Mutating a minibinder against a grass PB1 domain-containing protein

Target, a PB1 domain-containing protein from Poaceae: MADGAIVVAICQYGGEFTSGPSGNLIYRGGEAHAVDVTHDSSLESFKDELSKVFHVDVTDMSLKYFLPNNMKTLITISCDRDLQRMVGFTANAAHVDVFLISRQENRYILFYLFFCV

Starting binder: QSLAEELLKMMIEKLEELLEKIESGDSPSSKFAELVRRMIKIAKAHSAEEVADPLMDAMEPFITKYDDEGGKKAAEEIFEKRAERFVDRFAQ

Structure prediction before any mutation:
């Protein structure tokens, strides 16, 4: 029924997360590239395309997105199934923002979320 | 304000809370209290760029869940060793 959905991933790299007024995470700066994702997309092929469009090695980067209609929940994409879930969650949306996060920045995010009430 | 700067502020506040608890208790661990005191002084004297990562390394045991008293005790021992390393690194 929803097999064949195409979601446009607005992939963002080179910026940084900051704290917003309510303690939420806000991404600022960087550059963005649009990449099509489907239920048949593999994480490996997705990362390969991201490496090409951003001219960086994304192998060790963390990929994260916010749930639609819930800009407080940041979800990690660490396997093909995670990517498939993203497509499913966002099938009715025009696009989804996907953040390419360095190992260093990811560590800041995890600690921030632990300390944030 | 960057996440590193916000984290440094939050970590200092956590250490100050820990120090107050130690100093108001009936078991004075003067070595442990002195380590925490030195950590706070160092953290306040440096920029987040210089000190946030090393301080996060030292405070990692505080964000680790433990299931029993043995896990809690092990985490405290790890923290103390990392705190000594942190203070030694910045003791110049």

Every structure and binding outcome here is a computer prediction, not a measurement.

Round 1. L3M+E6K+E60Q alters three binder residues. L3 lies against target F17, T18, L25, Y108, I109 and Y112, while E6 touches Y112 and E60 touches F111. The variant scores far below the starting design. It has no reliable placement on the target, and the effects of the three mutations cannot be separated.

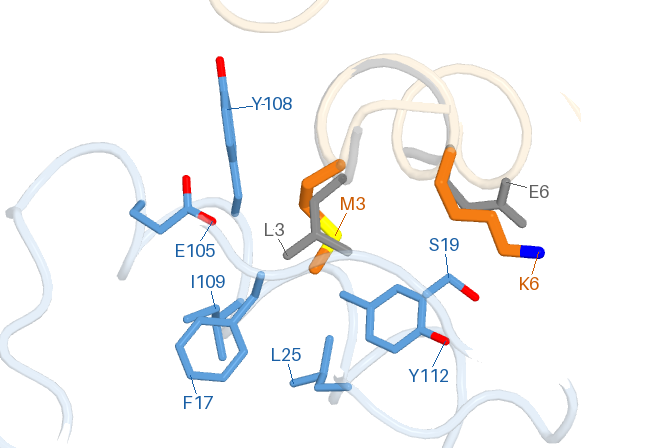
L3M and E6K near target F17, L25, Y108 and Y112, with old side chains gray, new ones orange and target residues blue. Dashes in these pictures mark polar contacts in a single prediction; the text follows the consensus of the predictions, so the two can differ.

Round 2. In L3I+M10I+D53V, the L3 mutation is joined by changes to M10, which contacts target Y112, F115 and C116, and D53, which hydrogen-bonds to target Q104 and Y108. Computed binding drops sharply, and the pose is uncertain. Valine cannot make aspartate's side-chain hydrogen bonds, though either isoleucine could also be responsible.

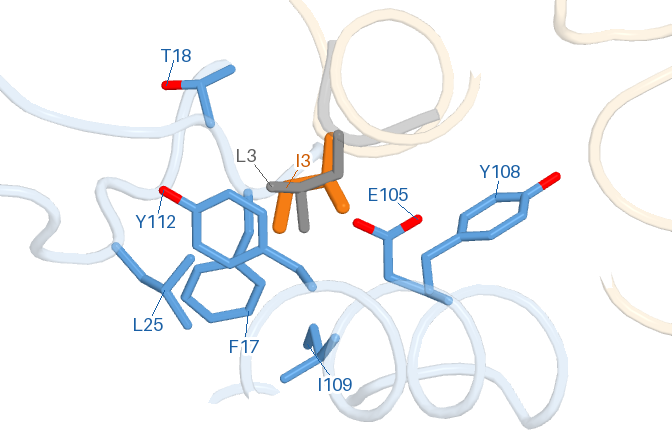
L3I beside target F17, L25, Y108 and Y112.

Round 3. A48V enlarges a residue in the binder's third helix that has no lasting contact with the target. It scores above the starting design and becomes the current lead. V48 makes no steady contact either, so the interface does not explain the gain. An effect on the binder's own packing is possible.

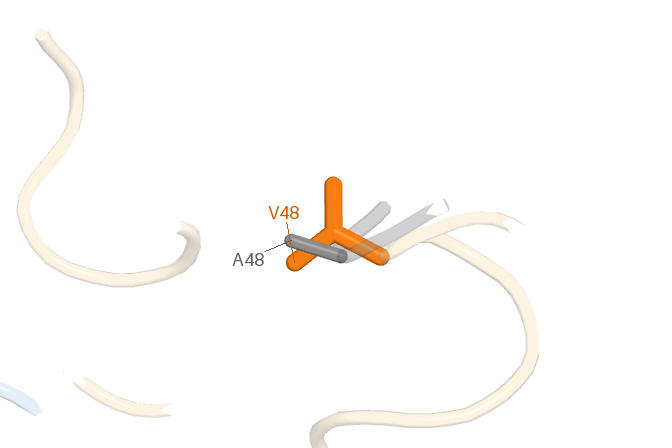
A48V, with no target residue near enough to draw.

Round 4. D53S+D57E+I63V acts on the third helix, where D53 bonds to target Q104 and Y108, D57 forms a salt bridge with R107, and I63 rests on F111, F114 and F115. The set is predicted to diminish binding greatly, and no dependable complex emerges. Each change is modest, but together they may upset the reach of both polar and nonpolar contacts.

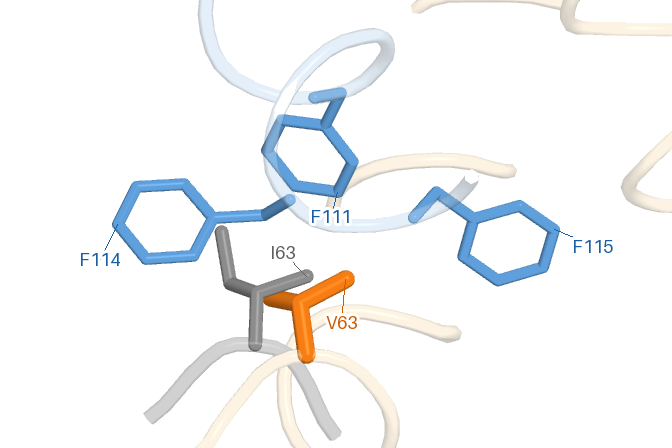
I63V next to target F111, F114 and F115.

Round 5. L3W+E6L+D53L replaces the leucine nestled among target F17, L25, Y108, I109 and Y112, the glutamate on Y112, and the aspartate bonded to Q104 and Y108. The result scores far below the current lead, with no settled binding position. Tryptophan's bulk and the removal of the aspartate's hydrogen bonding are both plausible causes.

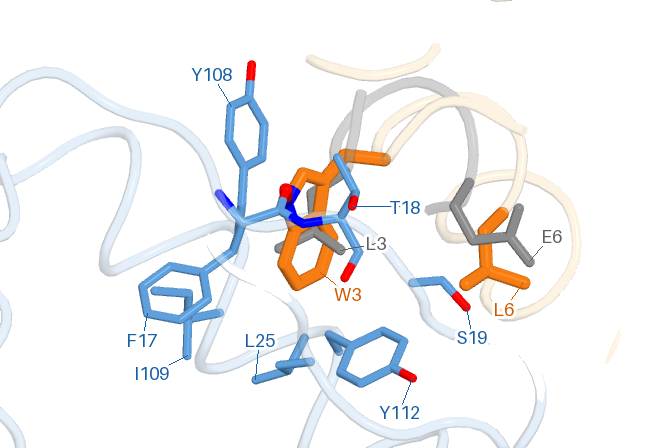
L3W and E6L by target F17, L25, Y108 and Y112.

Round 6. L3H+M56Y+F62I changes L3 along with M56, which lies on target R107, Y108 and F111, and F62, which only grazes F114. Computed binding goes down steeply. The binder shifts: H3 meets target E16, E105 and Y108 and hydrogen-bonds to E105, while Y56 keeps only R107. Binder E6 leaves Y112 and M10 leaves F115. The new polar contact apparently cannot make up for the lost hydrophobic packing.

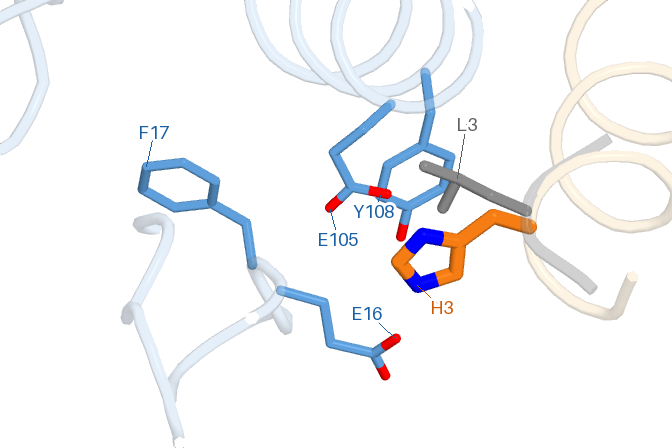
L3H near target E16, F17, E105 and Y108, with the old binder laid onto the new pose.

Round 7. L3M alone changes the leucine that bridges the target's strand residues F17 and L25 and its helix residues Y108, I109 and Y112. It scores far below the current lead. M3 retains only F17 and Y108, although binder E6 gains a hydrogen bond to target S19. Methionine is also hydrophobic, so leucine's branched shape probably matters. This mutation could account for much of the loss in round 1.

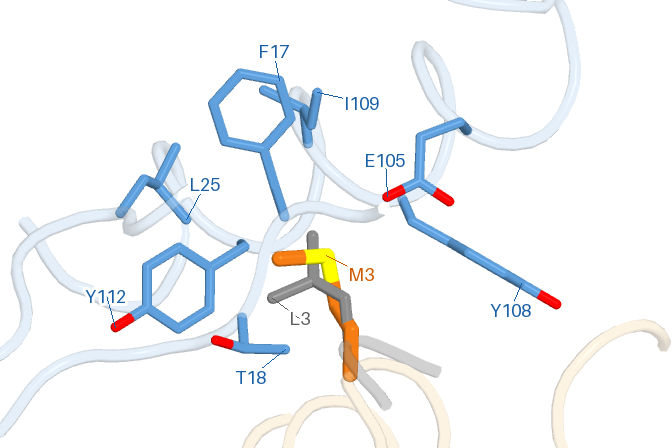
L3M among target F17, L25, Y108, I109 and Y112.

Round 8. M56A+F62L+I63T alters the binder residues facing target R107, Y108 and F111 (M56), brushing F114 (F62), and covering F111, F114 and F115 (I63). Predicted binding falls a long way, and the model cannot place the binder with confidence. All three replacements are smaller and threonine is polar, which likely leaves the target's phenylalanines poorly covered.

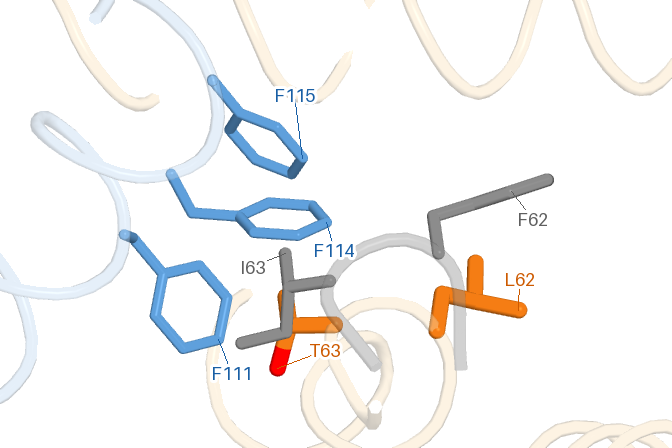
I63T and F62L opposite target F111, F114 and F115.

Round 9. L3E puts an acid where the binder's leucine meets target F17, L25, Y108, I109 and Y112. This is predicted to diminish binding severely, leaving no trustworthy pose. Burying a charge among these nonpolar surfaces is probably costly.

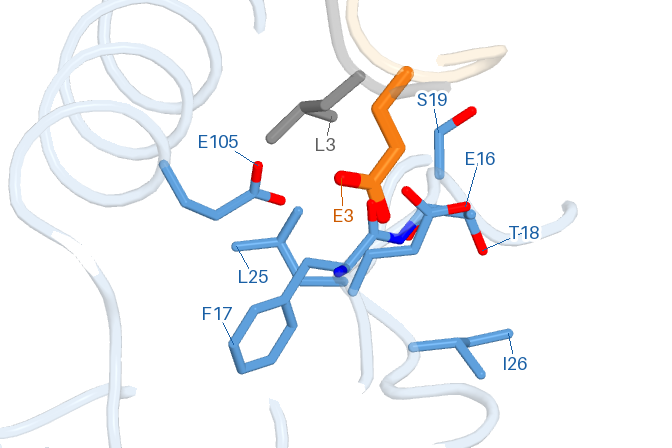
L3E near target F17, L25 and E105, with the variant laid onto the earlier design's pose.

Round 10. L7G+D53H+F62Y touches three sites: L7 sits on target Y108 and F111, D53 bonds to Q104 and Y108, and F62 skims F114. The variant scores well below the current lead by a large margin, and its docking is unresolved. Glycine removes a side chain and tends to destabilize helices, but the other mutations may contribute.

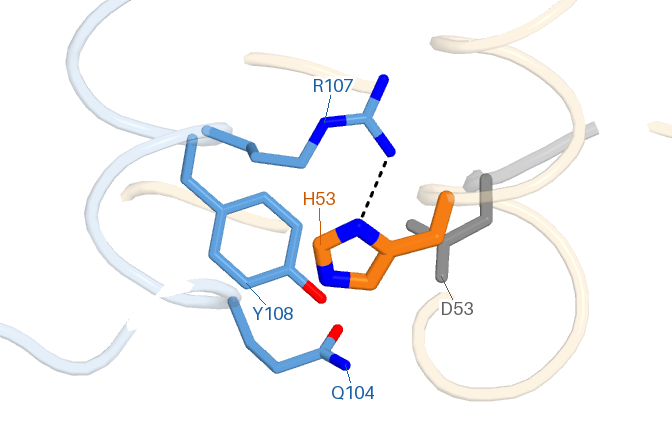
D53H beside target Q104, R107 and Y108.

Round 11. L3F offers an aromatic ring to the target pocket of F17, L25, Y108, I109 and Y112. Computed binding goes far down, and no convincing complex forms. Since phenylalanine is strongly hydrophobic, the likely difficulty is fitting a larger, flat side chain into the space leucine fills.

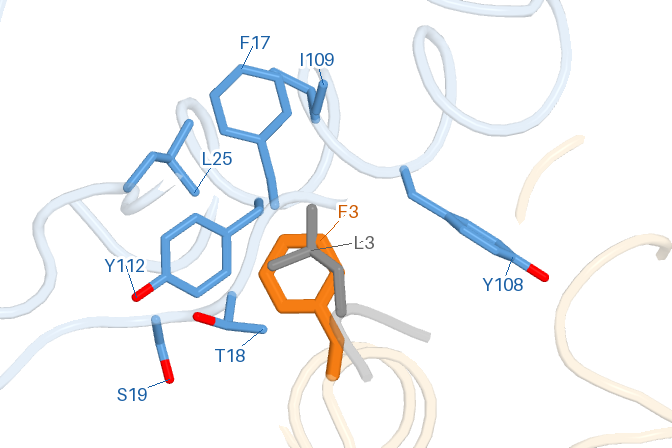
L3F among target F17, L25, Y108 and Y112.

Round 12. D53Y replaces the binder aspartate that hydrogen-bonds to target Q104 and Y108. It scores below the current lead, though less drastically than the single mutations at position 3. Y53 lies against Q104, R107 and Y108 and hydrogen-bonds to R107, and binder E6 bonds to target S19. The original bonds from position 53 are gone, suggesting that they are worth more than the added packing.

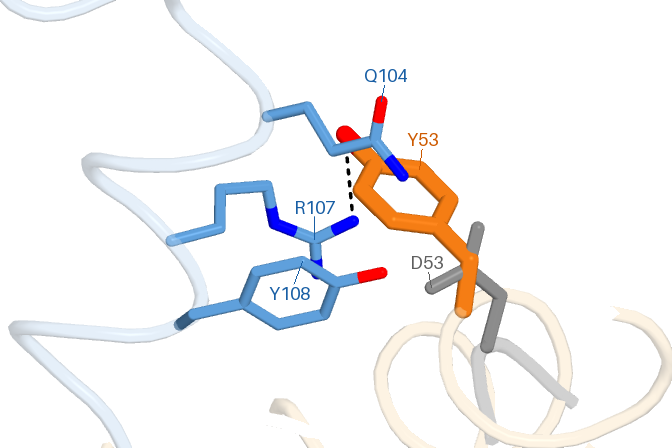
D53Y facing target Q104, R107 and Y108.

Round 13. L3Y+D57E+E60N changes the pocket leucine, the aspartate paired with target R107, and the glutamate resting on target F111. A large drop in binding is predicted, with no firm pose. Given the result for L3F, the tyrosine alone could be enough, so little can be inferred about the other two.

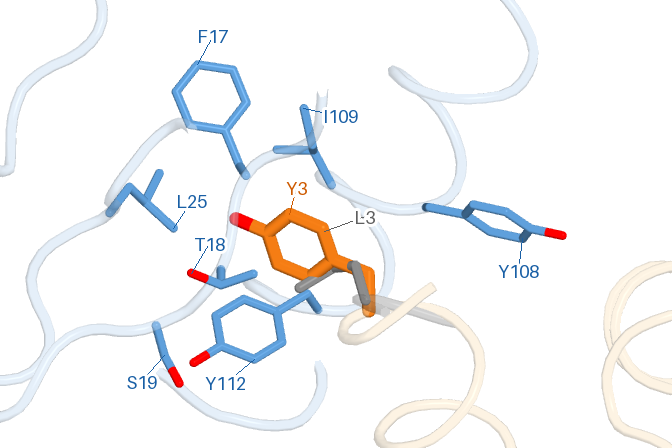
L3Y near target F17, L25, Y108 and Y112.

Round 14. M10V+I63M+D68E alters M10, on target Y112, F115 and C116, I63, on F111, F114 and F115, and D68, a loop residue with no regular target contact. Computed binding goes up, and all three mutations pass into the current lead. V10 keeps F115 and C116, M63 reaches the same phenylalanines as before, and E68 stays off the target. Binder M11 and K14 lose contact with F115. Flexible methionine may suit the rings better, but the contacts give no clear explanation and no mutation can be singled out.

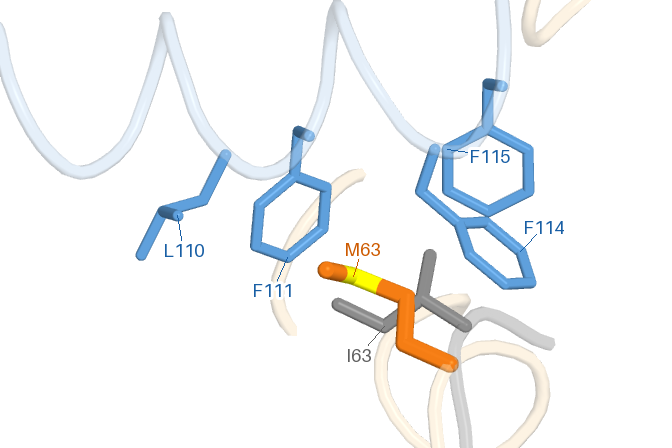
I63M against target F111, F114 and F115.

Round 15. L3N+M59A+M63L replaces the pocket leucine and two methionines, M59 on target F115 and M63 on F111, F114 and F115. The variant scores far below the current lead and finds no reliable position. A small polar residue at position 3 is a likely cause, possibly compounded by weaker packing on F115.

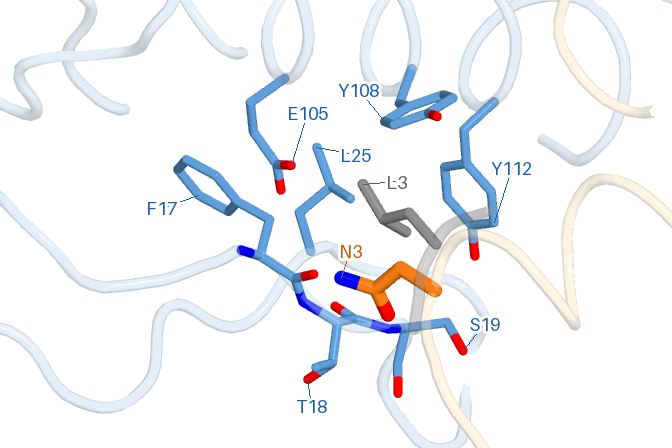
L3N near target F17, L25, Y108 and Y112, with the variant laid onto the earlier design's pose.

Round 16. A4P+E6V+L7A reworks the first helix, where A4 touches target Y108, E6 touches Y112, and L7 touches Y108, F111 and F115. The combination is predicted to boost binding and becomes the current lead. P4 stays on Y108, V6 meets Y112 and C116, and A7 keeps Y108 and F111. Binder Q1 gains a backbone-to-backbone hydrogen bond with target S19, and V10 and M11 now reach F111. Meanwhile V10 and M59 leave F115, and M56 leaves R107. Proline is often tolerated in a helix's first turn, and the smaller alanine may let this helix settle differently, but the gain belongs to the set.

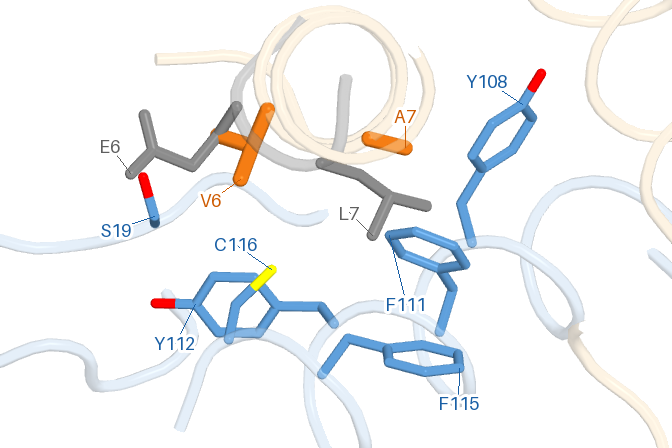
L7A and E6V beside target Y108, F111, Y112 and C116.

Round 17. K14R+E20A+Y66A changes K14, which has only a glancing contact with target F115, and E20 and Y66, which make no persistent target contact. Computed binding is essentially unchanged, and the current lead stays. R14 is just as marginal and neither alanine engages the target, consistent with these positions being peripheral.

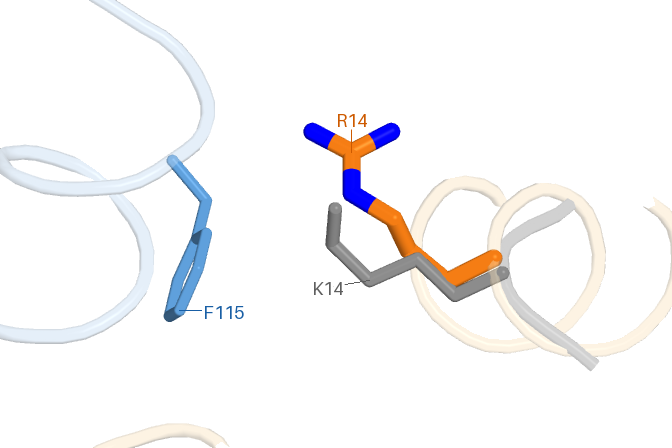
K14R near target F115.

The best design is the one from round 16, carrying A4P+E6V+L7A+M10V+A48V+I63M+D68E. It scores far above the starting binder, and its interface is predicted with confidence.

Final binder: QSLPEVALKVMIEKLEELLEKIESGDSPSSKFAELVRRMIKIAKAHSVEEVADPLMDAMEPFMTKYDEEGGKKAAEEIFEKRAERFVDRFAQ

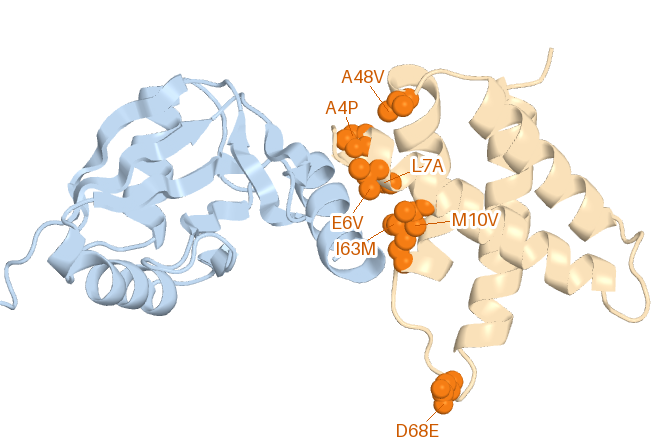
The final complex, with the target pale blue, the binder pale orange and side chains that differ from the start as orange spheres.

For this target, the predictions favor leucine at binder position 3, between the strands bearing F17 and L25 and the helix bearing Y108, I109 and Y112. Methionine, glutamate and phenylalanine each greatly reduce computed binding on their own, and every combination that replaces this leucine does too.

Along the target's aromatic helix, the predictions favor nonpolar cover: compact P4, V6, A7 and V10, with methionines at 11, 56 and 63, spread over Y108, F111, Y112, F115 and C116. The new residues here arrived in groups, so their individual value is unknown. Valine at 48 helps without a steady target contact.

At the polar edge, the favored design keeps D53 bonded to target Q104 and Y108, D57 paired with R107, and the backbone of Q1 bonded to S19. The support for D53 is firmer than for D57, which is never mutated alone. The predictions argue against changing the shape or polarity of position 3, against trading away the hydrogen bonds of D53, and, less certainly, against trimming positions 56, 62 and 63 together.